Fitting a nanobody to a putative quinol monooxygenase

This site on a putative quinol monooxygenase from Roseobacteraceae poses a mixed chemical problem. Nonpolar leucine, valine and proline side chains lie among aspartates and exposed backbone, so a binder has to cover greasy surface without stranding polar groups. All the structures and binding effects described here are computed, and none is measured.

Target sequence: MNDIVHWVLEVEVKPGCLDGFLALMTELIEVTRQETGALSYEWTFNEDKTVCCLYERYRTSDDALIHLSSFDTFETRFLDLCVPVDFTVMGRPSEALRAKLAPDAPSYRTFEAGFHKAAVADH

Starting nanobody: EVQLVESGGGVVQPGGSLRLSCVASRITYSLYMMAWYRQTPGNQRDWLATIRGNGNTGYADSVKGRFTVSRDNAKNTVYLQMNSLRPEDTALYYCRDYYDRYWGQGTLVTVSS

Residues are numbered sequentially along each chain, not by an antibody scheme. Mutations always belong to the binder. Each variant is built on, and compared with, the best design so far, called the reference.

Q: In CDR1, L31 has no steady contact and Y32 rests on target V83. In CDR3, Y99 covers target L79, V83 and P84, and R101 forms a salt bridge with target D80. Is L31G, Y32W, Y99M and R101W an upgrade or a downgrade?

A: Neither; the prediction is a sideways move, and the reference stays. W32 loses its contact, while W101 lies against target T76 and L79. M99 keeps target V83 and makes a backbone hydrogen bond to target K14. Gains and losses may cancel.

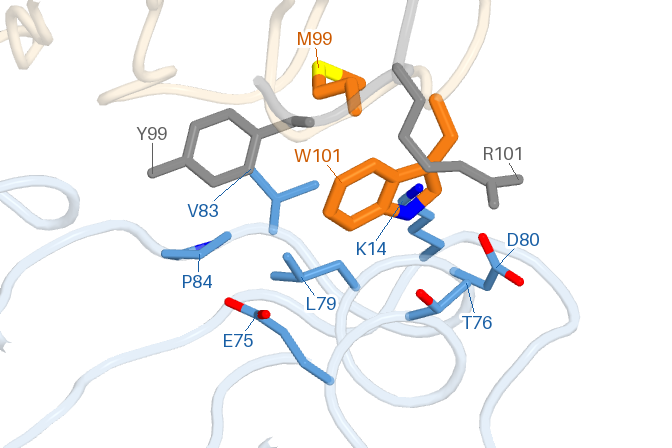
Y99M and R101W near target K14, L79, D80 and V83, with old side chains gray, new ones orange and target residues blue. The close-ups each come from a single predicted structure, whose polar contacts are dashed; the discussion ignores those that don't recur across predictions.

Q: Would R101Q alone, at that salt bridge to target D80, be preferred over the reference?

A: Yes, it is predicted to bind better and becomes the reference. Q101 hydrogen-bonds to target D80 and also leans on target L79. A neutral amide may suit this partly greasy spot better than a charge.

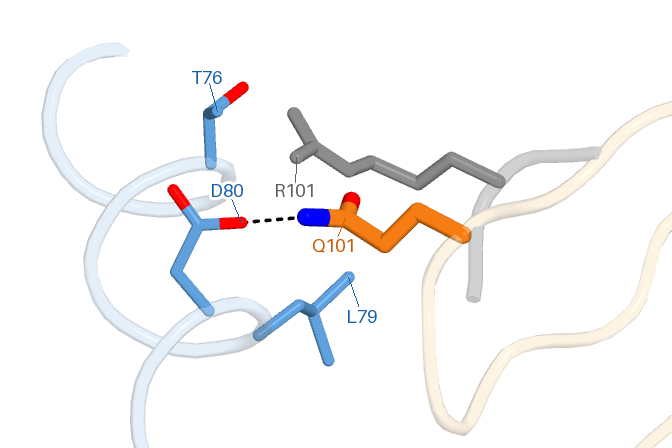
R101Q beside target T76, L79 and D80.

Q: T50 in CDR2 hydrogen-bonds to the backbone of target P103 and sits against target P103 and A105. Does T50I sacrifice binding strength?

A: Yes, predicted strength falls sharply, and no reliable pose emerges. Isoleucine is larger and lacks the hydroxyl, so it probably crowds the site while leaving a backbone group unpaired.

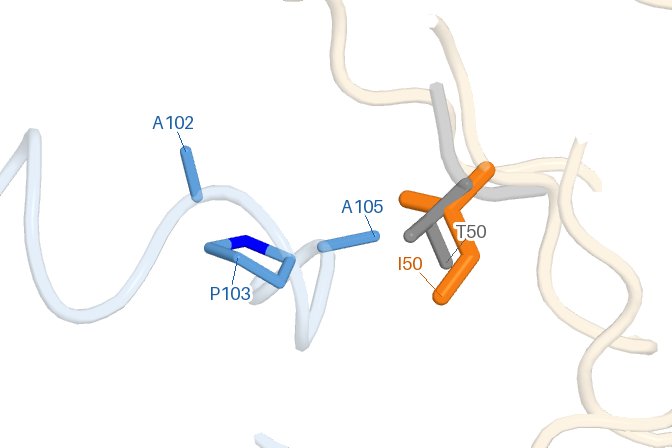
T50I with target A102, P103 and A105.

Q: M33 in CDR1 touches target P84 and D104. Does the M33L variant bind more tightly?

A: No, less tightly in the model. L33 keeps target D104 but loses P84. Elsewhere CDR3 gains some contacts, while binder T50 and R52 slip off target A105. Branched leucine may lack the reach of flexible methionine.

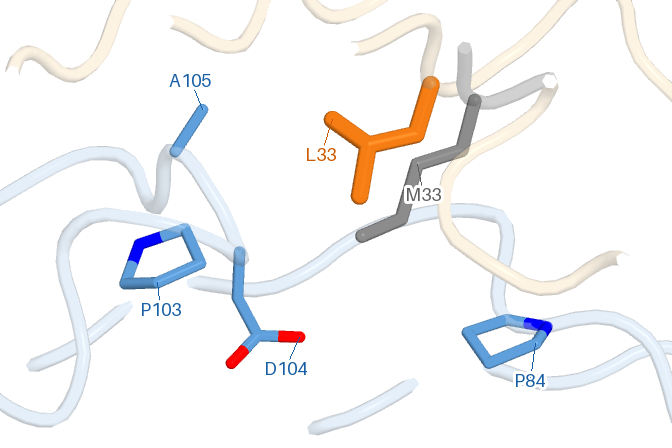
M33L among target P84, P103, D104 and A105.

Q: In the current reference, Y32 contacts target E12, V83 and V85. R52 in CDR2 bonds to the backbone of target D104 and touches A105, while D100 in CDR3 grazes target K14. Where does Y32N, R52L and D100Y land?

A: Above the reference in predicted binding, so all three carry forward. N32 keeps target V83, L52 rests on target D86 and A105, and Y100 still only grazes K14. Binder N54 gains a hydrogen bond to target D86, and binder Y98 a backbone bond to target K14. The loops may settle better, but no single mutation can claim the credit.

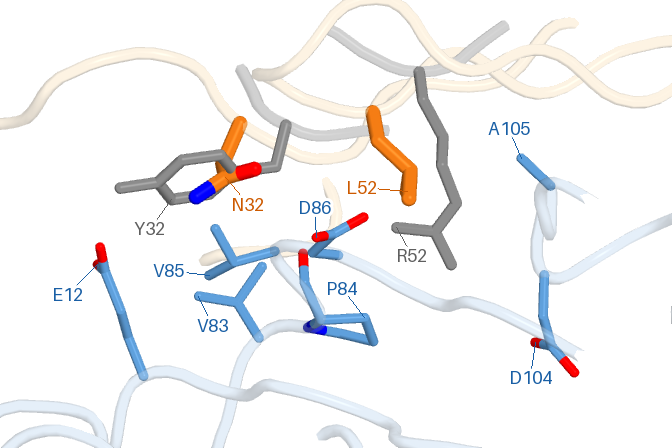
R52L and Y32N near target E12, V83, D86, D104 and A105.

Q: T57 in CDR2 just brushes target A105. Does T57E impair binding?

A: No; predicted binding is left intact, and the reference stays. E57 remains peripheral, which probably explains the tolerance. A new bond from binder N56 to the backbone of target F87 brings no clear benefit.

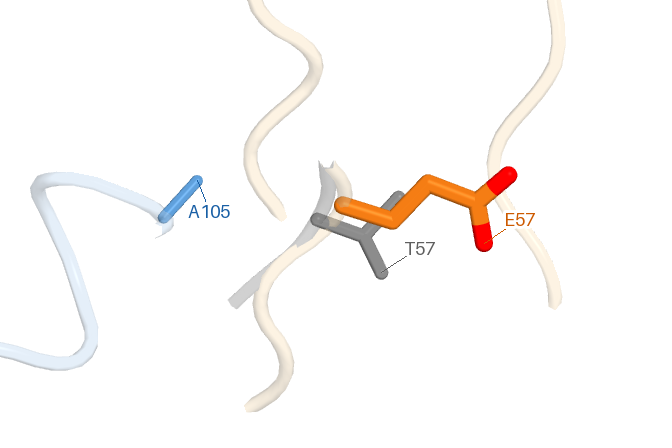
T57E beside target A105.

Q: N54 in CDR2 bonds to target D86. Y98 touches target L79 and bonds through its backbone to K14, Y100 grazes target K14, and Q101 bonds to the backbone of target L79. Is N54L, Y98H, Y100W and Q101W an upgrade or a downgrade?

A: A large predicted downgrade. L54 and W101 both find contacts, but H98 hardly reaches target K14 or L79, and W100 has no steady partner. Losing the Y98 anchor is one plausible cause among several.

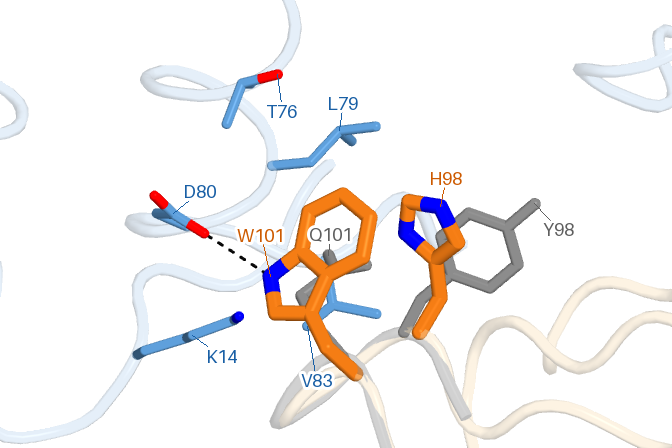
Q101W and Y98H near target K14, L79 and D80.

Q: L31 has no lasting contact with the target. Would L31P be preferred?

A: No; neither is predicted to bind better, so L31 stays. P31 only skims target V85, suggesting that this position contributes little.

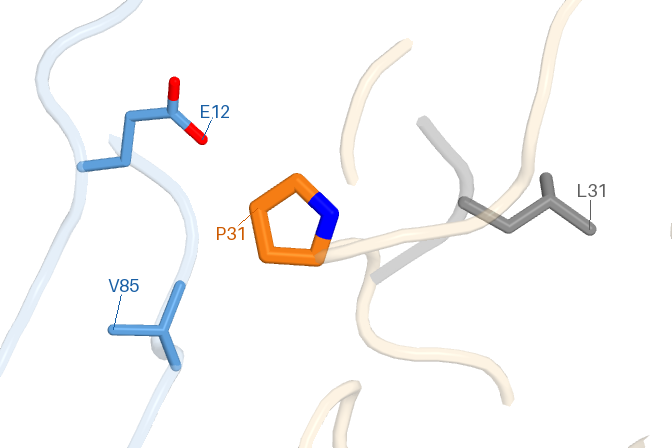
L31P near target E12 and V85, with the old binder laid onto the new pose.

Q: N32 rests on target V83, while T57 and G58 in CDR2 brush target A105, G58 also A102. Y99 covers target P15 and V83 and bonds through its backbone to K14. Does N32H, T57S, G58F and Y99R sacrifice strength?

A: Yes, the predicted loss is severe, with no dependable pose to inspect. A ring replacing glycine could clash, and arginine could be unwelcome beside target K14, but both are guesses.

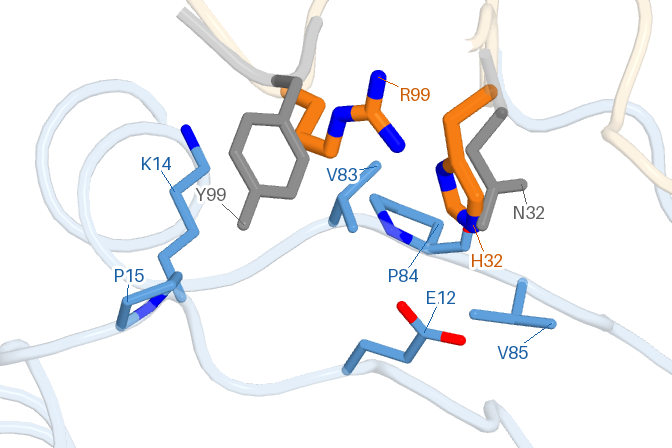
Y99R and N32H near target K14, P15 and V83, with the variant laid onto the earlier pose.

Q: N32 touches target V83, L52 touches target D86 and A105, N54 bonds to target D86, and T57 is peripheral. Does N32M, L52F, N54W and T57Y bind more tightly?

A: No, far less tightly by prediction. F52 spreads over target P84 through F87, but M32 and Y57 make only glancing contact and W54 has no steady partner. Binder Y98 also loses its bond to target K14. The combined bulk may disturb the fit.

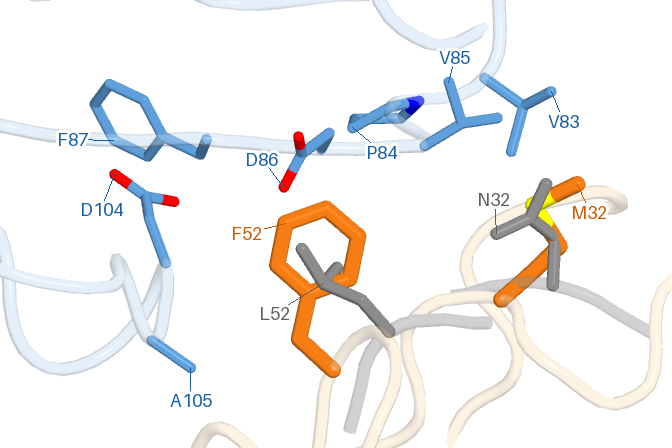
L52F and N32M along target V83 to F87, D104 and A105.

Q: M33 lies on target P84, N32 on V83, and L52 on D86 and A105. Where does N32H, M33A and L52R land?

A: Far below the reference in the model. R52 bonds to the backbone of target P84 and D104, but H32 barely reaches V83, A33 loses contact, and binder Y98 lets go of target K14 and L79. Shortening M33 may leave a gap, consistent with M33L.

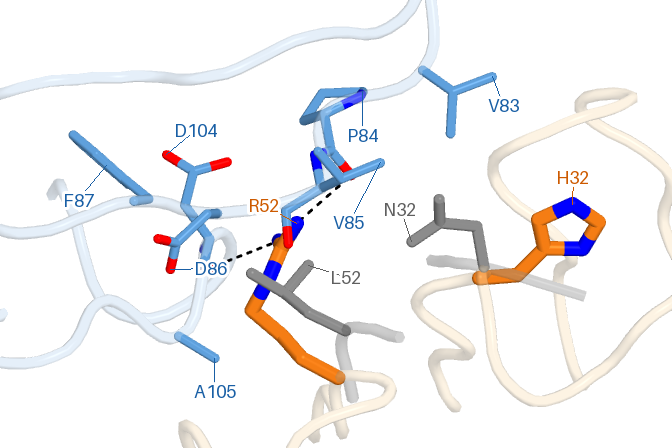
L52R and N32H near target V83, P84, D104 and A105.

Q: N54 bonds to target D86, its CDR2 neighbor N56 rests on target A105, and Y100 grazes target K14. Does N54I, N56I and Y100W impair binding?

A: Yes, predicted binding is badly impaired. I54 touches target D86 without a hydrogen bond, I56 only skims the surface, and W100 finds no steady contact. Replacing both amides with hydrocarbon probably leaves that aspartate poorly satisfied.

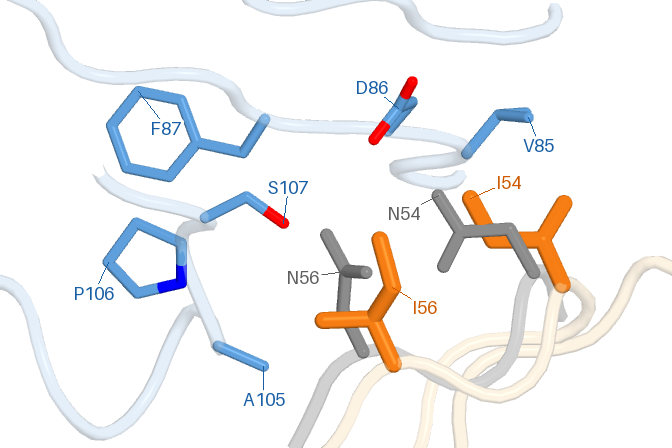
N56I and N54I around target D86, A105 and S107.

Q: L52 touches target D86 and A105, T57 and Y59 in CDR2 graze target A105 and A102 respectively, and Y99 contacts target K14, P15 and V83. Is L52Y, T57N, Y59K and Y99F an upgrade or a downgrade?

A: A predicted upgrade, and all four carry forward. Y52 covers target P84, V85, D104 and A105 and bonds to the D104 backbone, combining broad packing with a polar anchor. F99 keeps the earlier contacts and adds packing on target K14, while N57 and K59 contribute little directly. Binder N56 takes over the bond to target D86 from N54. Y52 is an appealing explanation, though it is not tested alone.

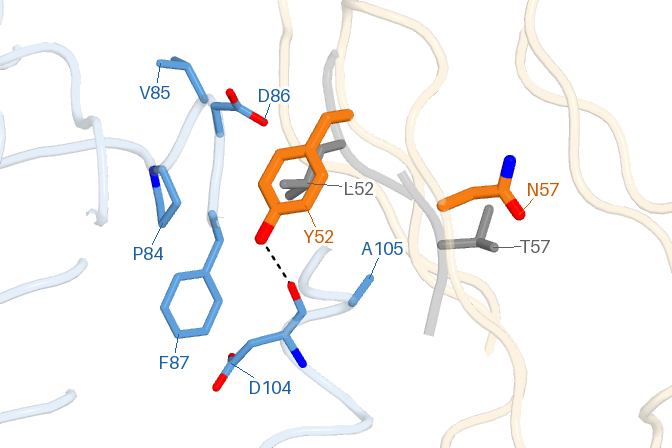
L52Y and T57N near target P84, V85, D104 and A105.

Q: N54 now only brushes target V85 and D86. Would N54R be preferred?

A: No, the reference is predicted to bind better. R54 forms a salt bridge with target E10, so the contacts alone do not explain the loss.

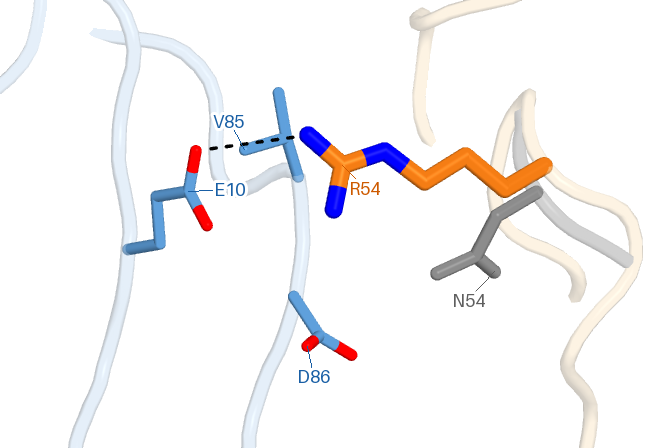
N54R with target E10, V85 and D86.

Q: T50 and Y52 bond to the backbone of target P103 and D104 respectively, N57 grazes target A105, and Y98 holds target K14 and L79. Does T50E, Y52L, N57T and Y98E sacrifice strength?

A: Yes, heavily by prediction, and no credible pose remains. Several anchors change together, and the new glutamates may be repelled by the site's aspartates.

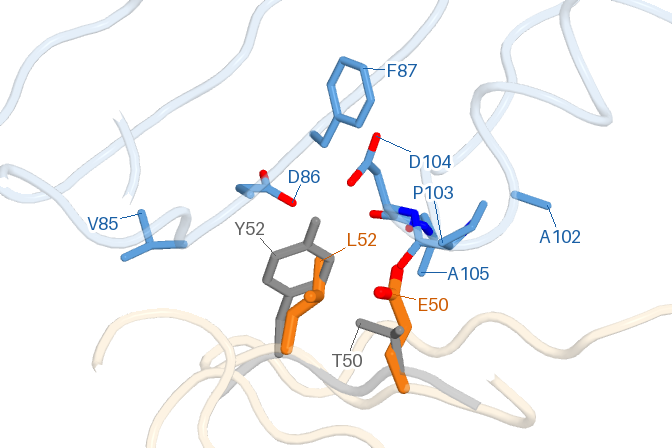
Y52L and T50E near target D86, P103, D104 and A105, with the variant laid onto the earlier pose.

Q: N54 brushes target V85 and D86, and N56 bonds to D86. Y98 and F99 both bond to target K14, with Y98 on target L79 and F99 on P15 and V83. Does N54T, N56Y, Y98I and F99Y bind more tightly?

A: No, the model has it much less tight. T54 loses contact, Y56 trades target D86 for the backbone of P106, I98 loses the K14 bond, and Y99 leaves P15. These losses probably add up.

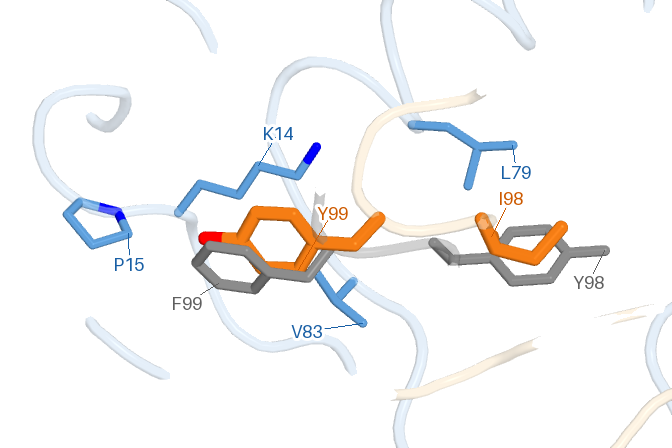
F99Y and Y98I near target K14, P15, L79 and V83.

The best design overall carries Y32N, R52Y, T57N, Y59K, Y99F, D100Y and R101Q. It is predicted to bind far better than the start, with a confidently modelled interface.

Final nanobody: EVQLVESGGGVVQPGGSLRLSCVASRITYSLNMMAWYRQTPGNQRDWLATIYGNGNNGKADSVKGRFTVSRDNAKNTVYLQMNSLRPEDTALYYCRDYFYQYWGQGTLVTVSS

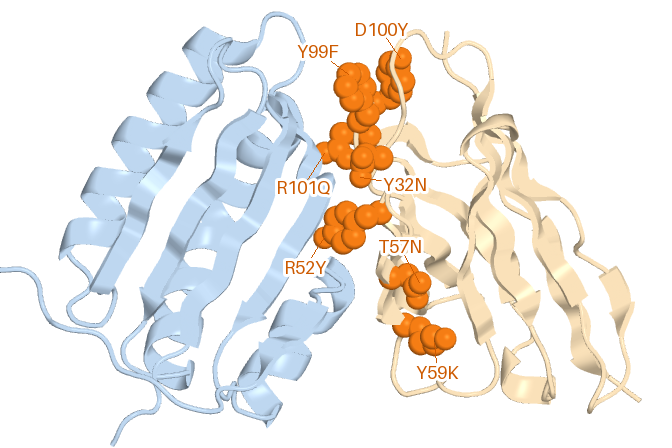
The final complex, target pale blue and binder pale orange, with side chains that differ from the start as orange spheres.

The predictions favor a CDR2 that combines packing with hydrogen bonds: small, hydroxyl-bearing T50 at the backbone of target P103, aromatic Y52 across target P84, V85, D104 and A105, and an asparagine at binder position 54 or 56 for target D86. Framework W47 covers target A102 and P103. In CDR1, flexible M33 reaches target P84, N32 meets target V85, and Y29 meets target P15.

In CDR3, they favor aromatic Y98 and F99 over target L79, P15 and V83, with both backbones bonded to target K14. Glutamine beats arginine at binder position 101, although it is not among the final model's main contacts. Binder positions 31 and 57 tolerate the single changes tried.

The changes to avoid are isoleucine at binder position 50, a shorter side chain at 33 and arginine at 54. Replacing Y98 or making the CDR2 asparagines nonpolar also looks risky, though that evidence comes only from combined mutations. An extra salt bridge or a bigger ring does not by itself promise better predicted binding.